# Minibinder mutations against cold shock-like protein CspA

The target is cold shock-like protein CspA.

Target sequence: MATGTVKWFNDAKGFGFITPDDGGEDLFAHFSEVQGTGFKSLQENQKVSFDVKQGPKGKQAANIQPA

Starting binder sequence: NNDANESPAARARRSAKLHLRAFISFLKDIEKSGDQKELRDIVEIFAKQLKRFYGKRPAVRKLAEKLLKDKKLGAREVRKMAERLLNSL

Computed backbone of the complex, before any changes:
């Protein structure tokens, strides 16, 4: 479980990038990985926790939750 | 681990590459679908973010500005331009 900050997120298309707190490279984020109740979206500068996985776009955030 | 010791400049370059790889992945899907509305949306999104976050690199800024100005580029042409930039970083 890692933590980071949403760098940018486009609500209409449901994707963006997260900057990890540990200083690693940005991670692709898709709305389908956002957990919890209500509207599945992220806001720029939102604090989140997530798992890191590898995907066809490189490193990707999974199981994204508010931190 | 070696990723934790990476310089801020090297991290920014790697992150720009990750943005470009994601962009290229979207463009490959659009080439197959032929969806021109999706092309315009995706190009605008990525060009603005690349310029915003990585536009201090002249090659990145130049591509982003061309993509925002020239709305007649097709998906294959945009993908080839993005691949050339990715390979140059």
């Amino acid at each position: 479980m890692a933590t980071g900050t949403v760098k940018w997120f486009n609500d209409a298309k449901g994707f963006g990038f997260i900057t990890p707190d540990d200083g690693g490279e940005d991670l692709f984020a898709h709305f389908s990985e956002v957990q919890g109740t209500g509207f599945k979206s992220l806001q720029e500068n939102q604090k989140v926790s997530f798992d890191v996985k590898q995907g066809p776009k490189g490193k990707q955030a999974a199981n994204i939750q508010p931190a | 681990n070696n990723d934790a010791n990476e310089s801020p400049a090297a991290r920014a370059r790697r992150s720009a590459k990750l943005h470009l790889r994601a962009f290229i992945s979207f463009l490959k899907d659009i080439e197959k679908s032929g969806d021109q509305k999706e092309l315009r949306d995706i190009v605008e999104i990525f060009a603005k973010q690349l310029k915003r976050f990585y536009g201090k690199r002249p090659a990145v800024r130049k591509l982003a500005e061309k993509l925002l100005k020239d709305k007649k580029l097709g998906a294959r042409e945009v993908r080839k331009m993005a691949e050339r930039l990715l390979n140059s970083l």

All structures and binding outcomes here are computational predictions, not experimental measurements.

## S15R and H19F

The double mutant S15R/H19F scores below the starting design, which serves as the first template. On binder helix 1, Ser15 only grazes target Asp26, whereas Arg15 forms a salt bridge with it and a hydrogen bond to the target's Gly24 backbone. Phe19 stays against target Trp8 and Phe17 but lacks the histidine's hydrogen bond to Trp8 and its contact with Asp26. Added bulk at either position may be responsible.

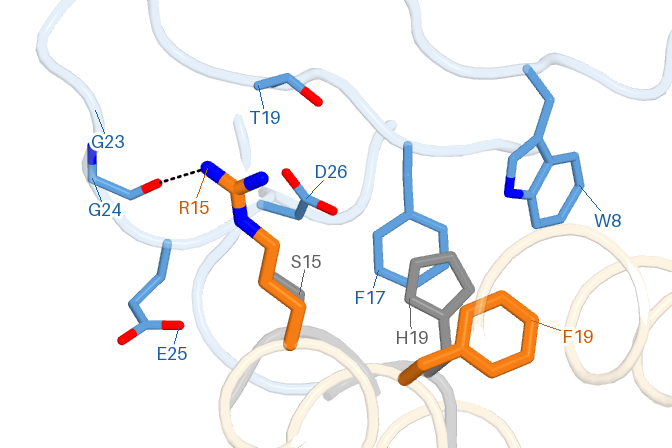
S15R and H19F near target Trp8, Phe17, Gly24 and Asp26, with old side chains in gray, new ones in orange and target residues in blue. Here and below, any dashes link polar atoms that lie close in one sampled model; the discussion ignores those that don't recur across predictions.

## R11N and S15I

Predicted binding is much weaker with R11N and S15I. Binder Arg11 brushes target Gly23, while Asn11 makes no lasting contact. Ile15 rests against target Asp26, where a branched hydrocarbon may be a poor neighbor for a carboxylate, though the two mutations cannot be judged separately.

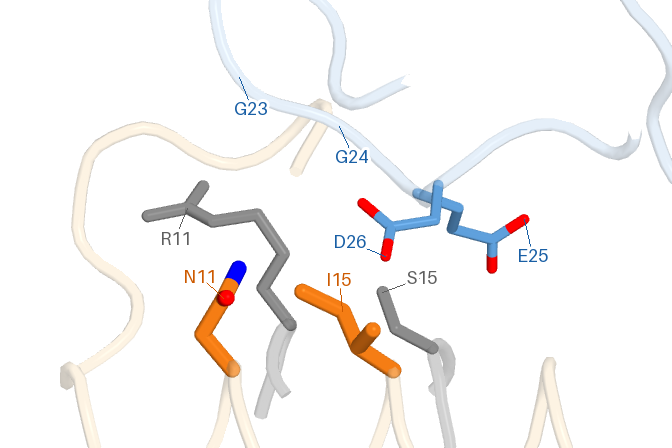
R11N and S15I beside the target stretch from Gly23 to Asp26.

## F26G

F26G is predicted to be deleterious. Phe26, on binder helix 1, lies against target Phe15, Phe28 and Lys57, and glycine keeps only a faint contact with the lysine. The likely cost is an uncovered aromatic surface, perhaps compounded by glycine's tendency to loosen helices.

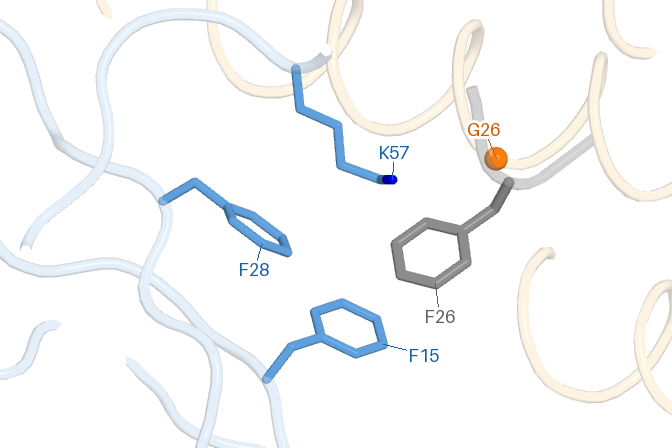
F26G opposite target Phe15, Phe28 and Lys57.

## A22I and Q49M

Together, A22I and Q49M are expected to enhance affinity, and both enter the template. On binder helix 1, Ala22 reaches only target Phe17, while Ile22 extends to Phe28 and Lys57 as well. On helix 2, Met49 leans on target Trp8 as glutamine does. Binder Leu18 also gains contact with Phe17. Fuller hydrophobic coverage by isoleucine is a plausible cause, but this mutant alone cannot assign the credit.

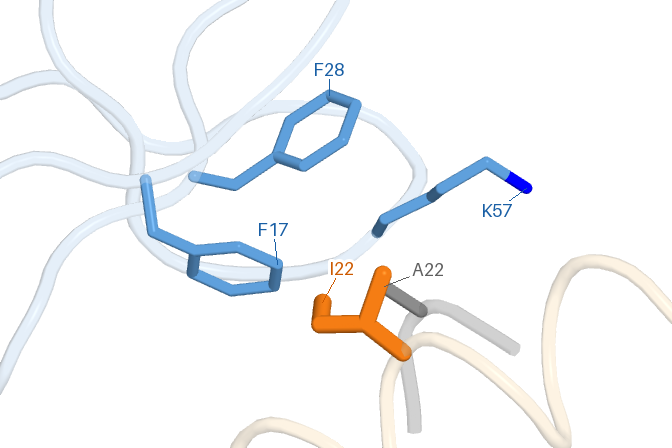
A22I with target Phe17, Phe28 and Lys57.

## R52D

R52D comes out far behind the template in the prediction. Arg52, on binder helix 2, forms a salt bridge with target Glu44, whereas the short, negative aspartate finds no stable partner. Elsewhere, binder His19 gains contact with target Asp26 but loses its hydrogen bond and packing with Trp8, and binder Leu18 leaves target Phe17. The penalty probably reflects both the lost charge pair and this wider disturbance.

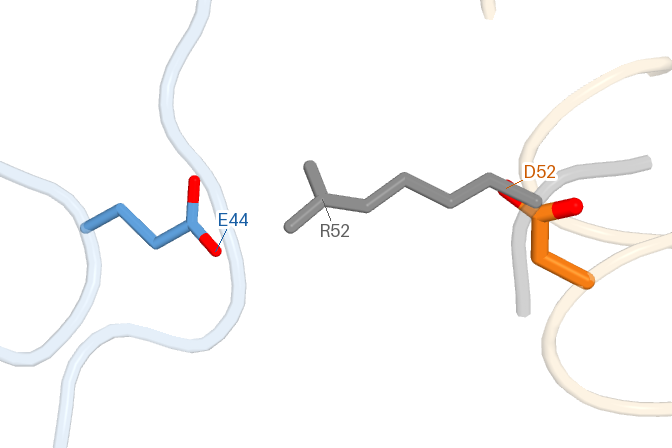
R52D and target Glu44.

## F26Y and F46L

The mutant carrying F26Y and F46L scores below the template. Binder Tyr26 keeps target Phe15 and Lys57 but loses Phe28. On binder helix 2, Phe46 covers target Phe15 and Phe17, while the smaller leucine has no persistent contact. New contacts from binder Phe23 to target Trp8 and Phe15, and from binder Arg14 to target Glu25, apparently do not compensate. Reduced aromatic packing at either position could explain the result.

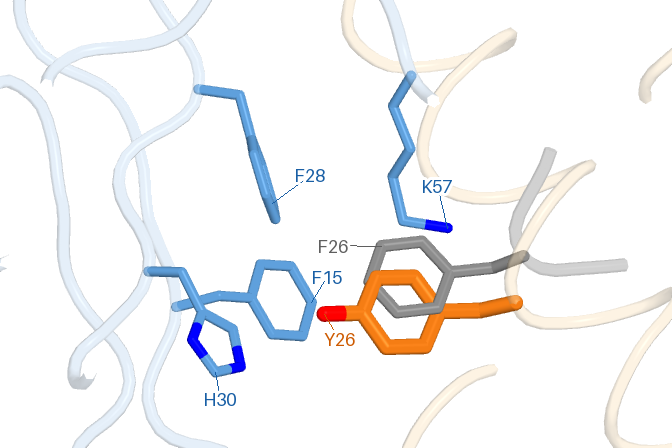
F26Y among target Phe15, Phe28, His30 and Lys57.

## H19F and D41Q

Combining H19F with D41Q is expected to reduce affinity. Binder Phe19 retains contact with target Trp8 and Phe17 without the hydrogen bond to Trp8. On binder helix 2, Asp41's salt bridge and packing with target Lys13 give way to a hydrogen bond from neutral Gln41. Binder Leu18 and Phe46 both lose target Phe17. The missing charge, the larger ring or both may be at fault.

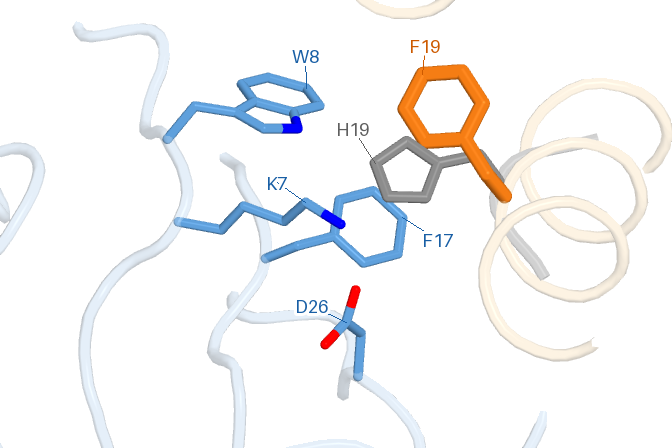
H19F near target Lys7, Trp8, Phe17 and Asp26.

## R52E

With R52E, predicted binding is weaker. The binder's salt bridge to target Glu44 is replaced by neighboring negative charges. Since both acidic replacements fall behind arginine, this position appears to favor a positive side chain.

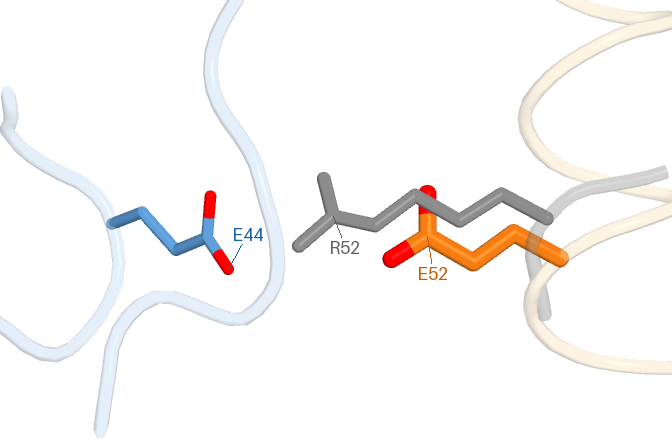
R52E facing target Glu44.

## S15D

S15D comes out ahead in the prediction and is carried forward. In the template, binder Ser15 now hydrogen bonds to target Lys7 and Asp26. Asp15 instead sits against Asp26 and hydrogen bonds to its backbone. This also brings like charges together, so the contacts explain the gain only partly: a good backbone interaction may outweigh the repulsion.

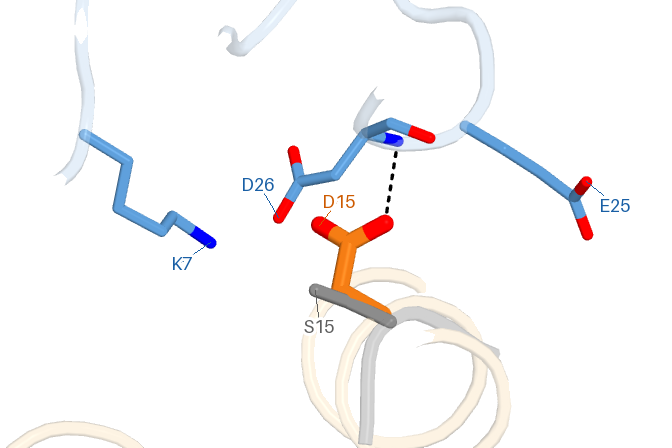
S15D beside target Lys7, Glu25 and Asp26.

## M49Q

The reversion M49Q is predicted to be neutral, and the template keeps Met49. Either side chain lies against target Trp8. This suggests that A22I supplies most of the benefit of the earlier A22I/Q49M pair.

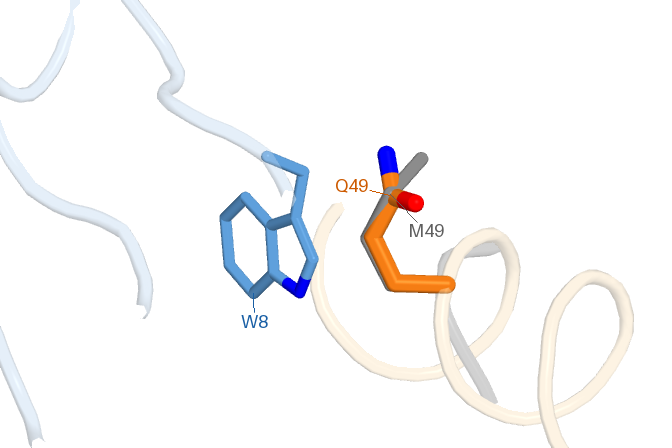
M49Q next to target Trp8.

## H19M

H19M scores about level with the template, which retains His19. Methionine preserves packing with target Trp8 and Phe17 while giving up the Trp8 hydrogen bond and the Asp26 contact. Those interactions therefore seem dispensable when a flexible side chain fills the space, and their loss alone is unlikely to explain the H19F mutants.

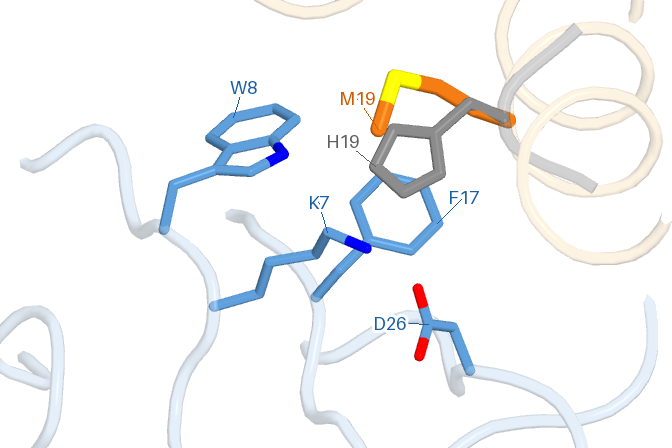
H19M with target Lys7, Trp8, Phe17 and Asp26.

## D15H and H19W

The pair D15H and H19W is predicted to be strongly deleterious. Binder His15 still touches and hydrogen bonds to target Asp26, but the bond to its backbone is gone. Trp19 contacts target Lys7, Trp8 and Phe17, and hydrogen bonds to Asp26 rather than Trp8. Target Glu25 swaps its salt bridge from binder Arg21 to Arg14 and loses binder Leu18, while binder Phe46 leaves target Phe17. The larger side chains may be forcing the surrounding interface to shift.

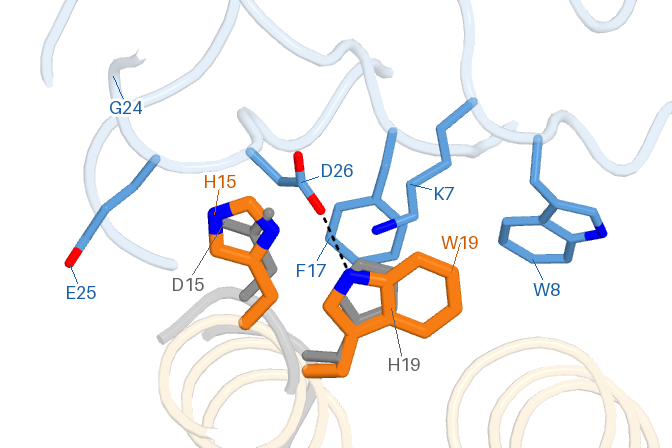
D15H and H19W near target Lys7, Trp8, Phe17, Glu25 and Asp26.

## D15Y

D15Y scores far below the template. Binder Tyr15 rests on target Asp26 without the aspartate's backbone hydrogen bond. Every mutant with a larger residue here (arginine, isoleucine, histidine or tyrosine) falls behind, suggesting a site suited to short polar side chains, although only tyrosine is tested alone.

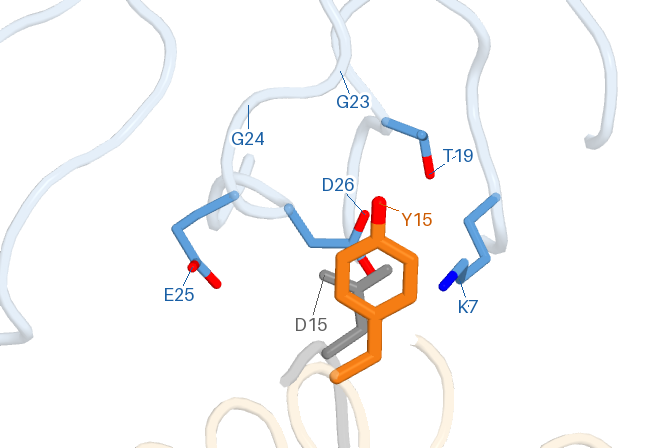
D15Y with target Lys7, Thr19 and Gly23 through Asp26.

## D3N

Predicted binding is essentially unchanged by D3N, and the template keeps Asp3. This binder loop residue touches target Gly23 in both forms, while its hydrogen bond moves from the backbone of Gly24 to that of Gly23. Its charge seems to matter little.

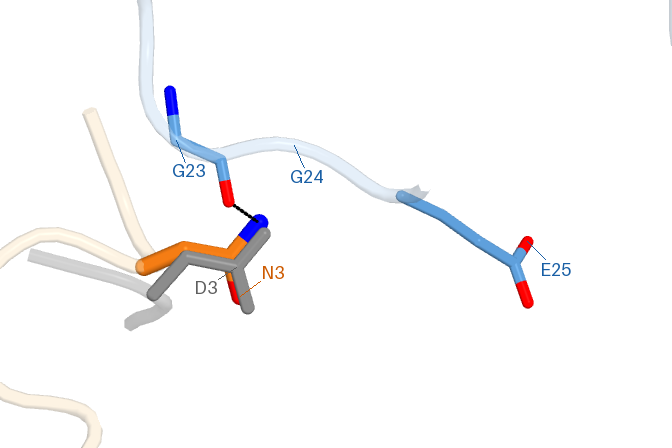
D3N beside target Gly23, Gly24 and Glu25.

## L18A

L18A is predicted to be beneficial and joins the template. Leu18, on binder helix 1, contacts target Phe17, Glu25 and Asp26, all of which alanine merely skims. Reduced contact does not itself explain the gain. One possibility is that leucine crowds the acidic residues or shields them from water.

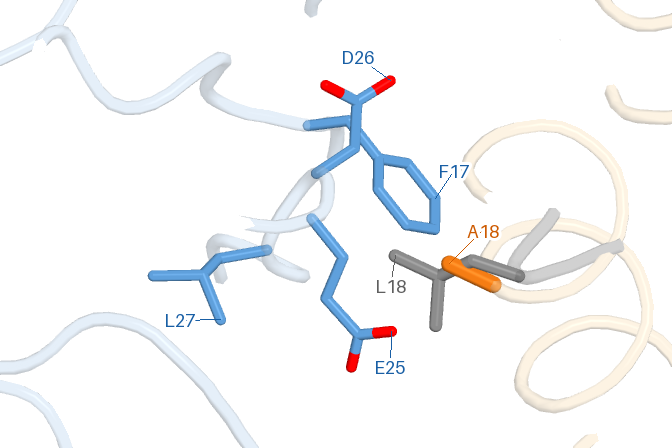
L18A opposite target Phe17, Glu25, Asp26 and Leu27.

## I45R

I45R is expected to reduce affinity sharply. Ile45, on binder helix 2, nestles among target Trp8, Asn10, Lys13 and Phe15, whereas arginine keeps only Trp8 and Asn10. A long, positive side chain probably fits this partly aromatic patch poorly, especially with Lys13 nearby.

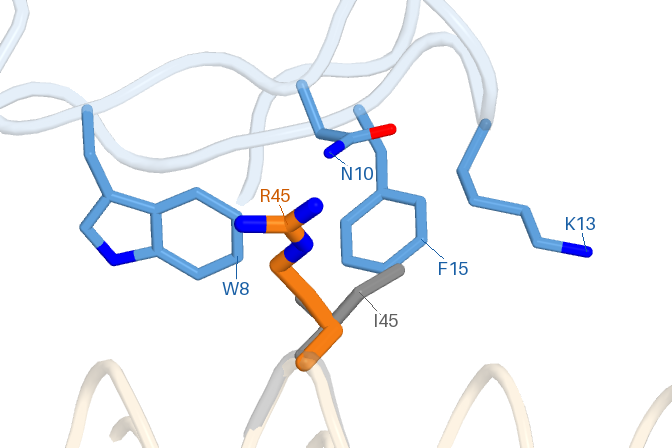
I45R among target Trp8, Asn10, Lys13 and Phe15.

## S25E

S25E comes out about even in the prediction and is not adopted. Serine and glutamate at this helix 1 position both lie against target Lys57. No salt bridge appears, which may be why the complementary charge adds nothing.

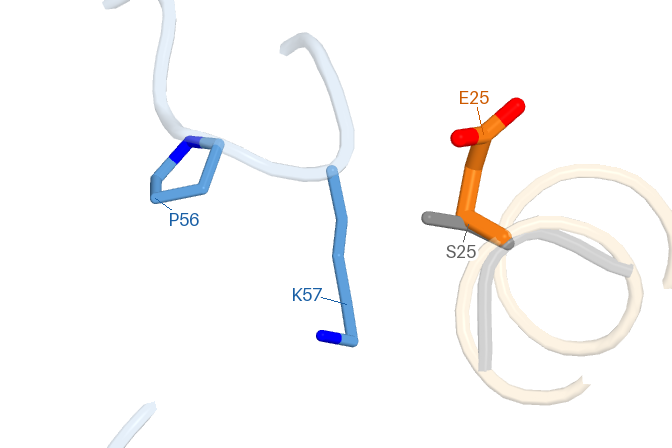
S25E near target Pro56 and Lys57.

## S15D, L18A, A22I and Q49M combined

The best design carries S15D, L18A, A22I and Q49M. Its predicted binding is far stronger than that of the starting design, and its interface is modelled with confidence.

Final sequence: NNDANESPAARARRDAKAHLRIFISFLKDIEKSGDQKELRDIVEIFAKMLKRFYGKRPAVRKLAEKLLKDKKLGAREVRKMAERLLNSL

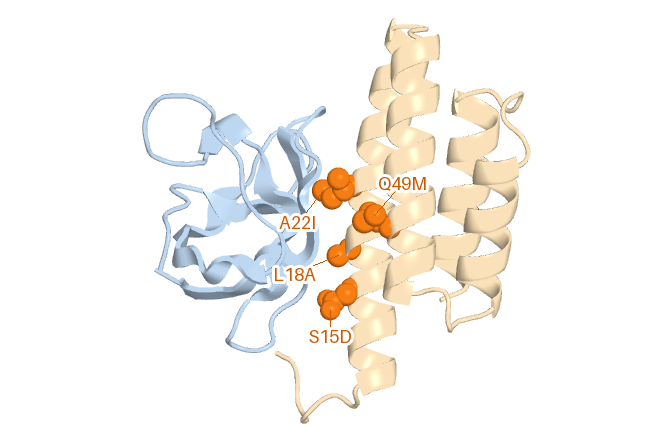
The final complex, with the target in pale blue, the binder in pale orange and the side chains changed by S15D, L18A, A22I and Q49M as orange spheres.

## What CspA wants from a binder

The predictions favor hydrophobic coverage of the target's aromatic strand residues Trp8, Phe15, Phe17 and Phe28. Binder Ile22 and Phe26 provide it from helix 1, and Ile45 and Phe46 from helix 2, supported by the untested Ile42 and Phe53. Near target Trp8 there is some freedom: binder position 19 accepts histidine or methionine, and position 49 methionine or glutamine.

Around this core, the favored design pairs binder Arg52 with target Glu44, the only one of its salt bridges probed by single mutations. Binder Glu38 and Asp41 also pair with target Lys13, binder Arg21 with target Glu25, and binder Asp29 with target Lys57. Beside target Asp26, compact residues fare best, namely aspartate at binder position 15 and alanine at 18.

The predictions disfavor an acid at binder position 52, arginine at 45, glycine at 26 and bulk at 15. Larger rings at 19, as well as F26Y, F46L, D41Q and R11N, also warrant caution, though the evidence against them comes only from double mutants.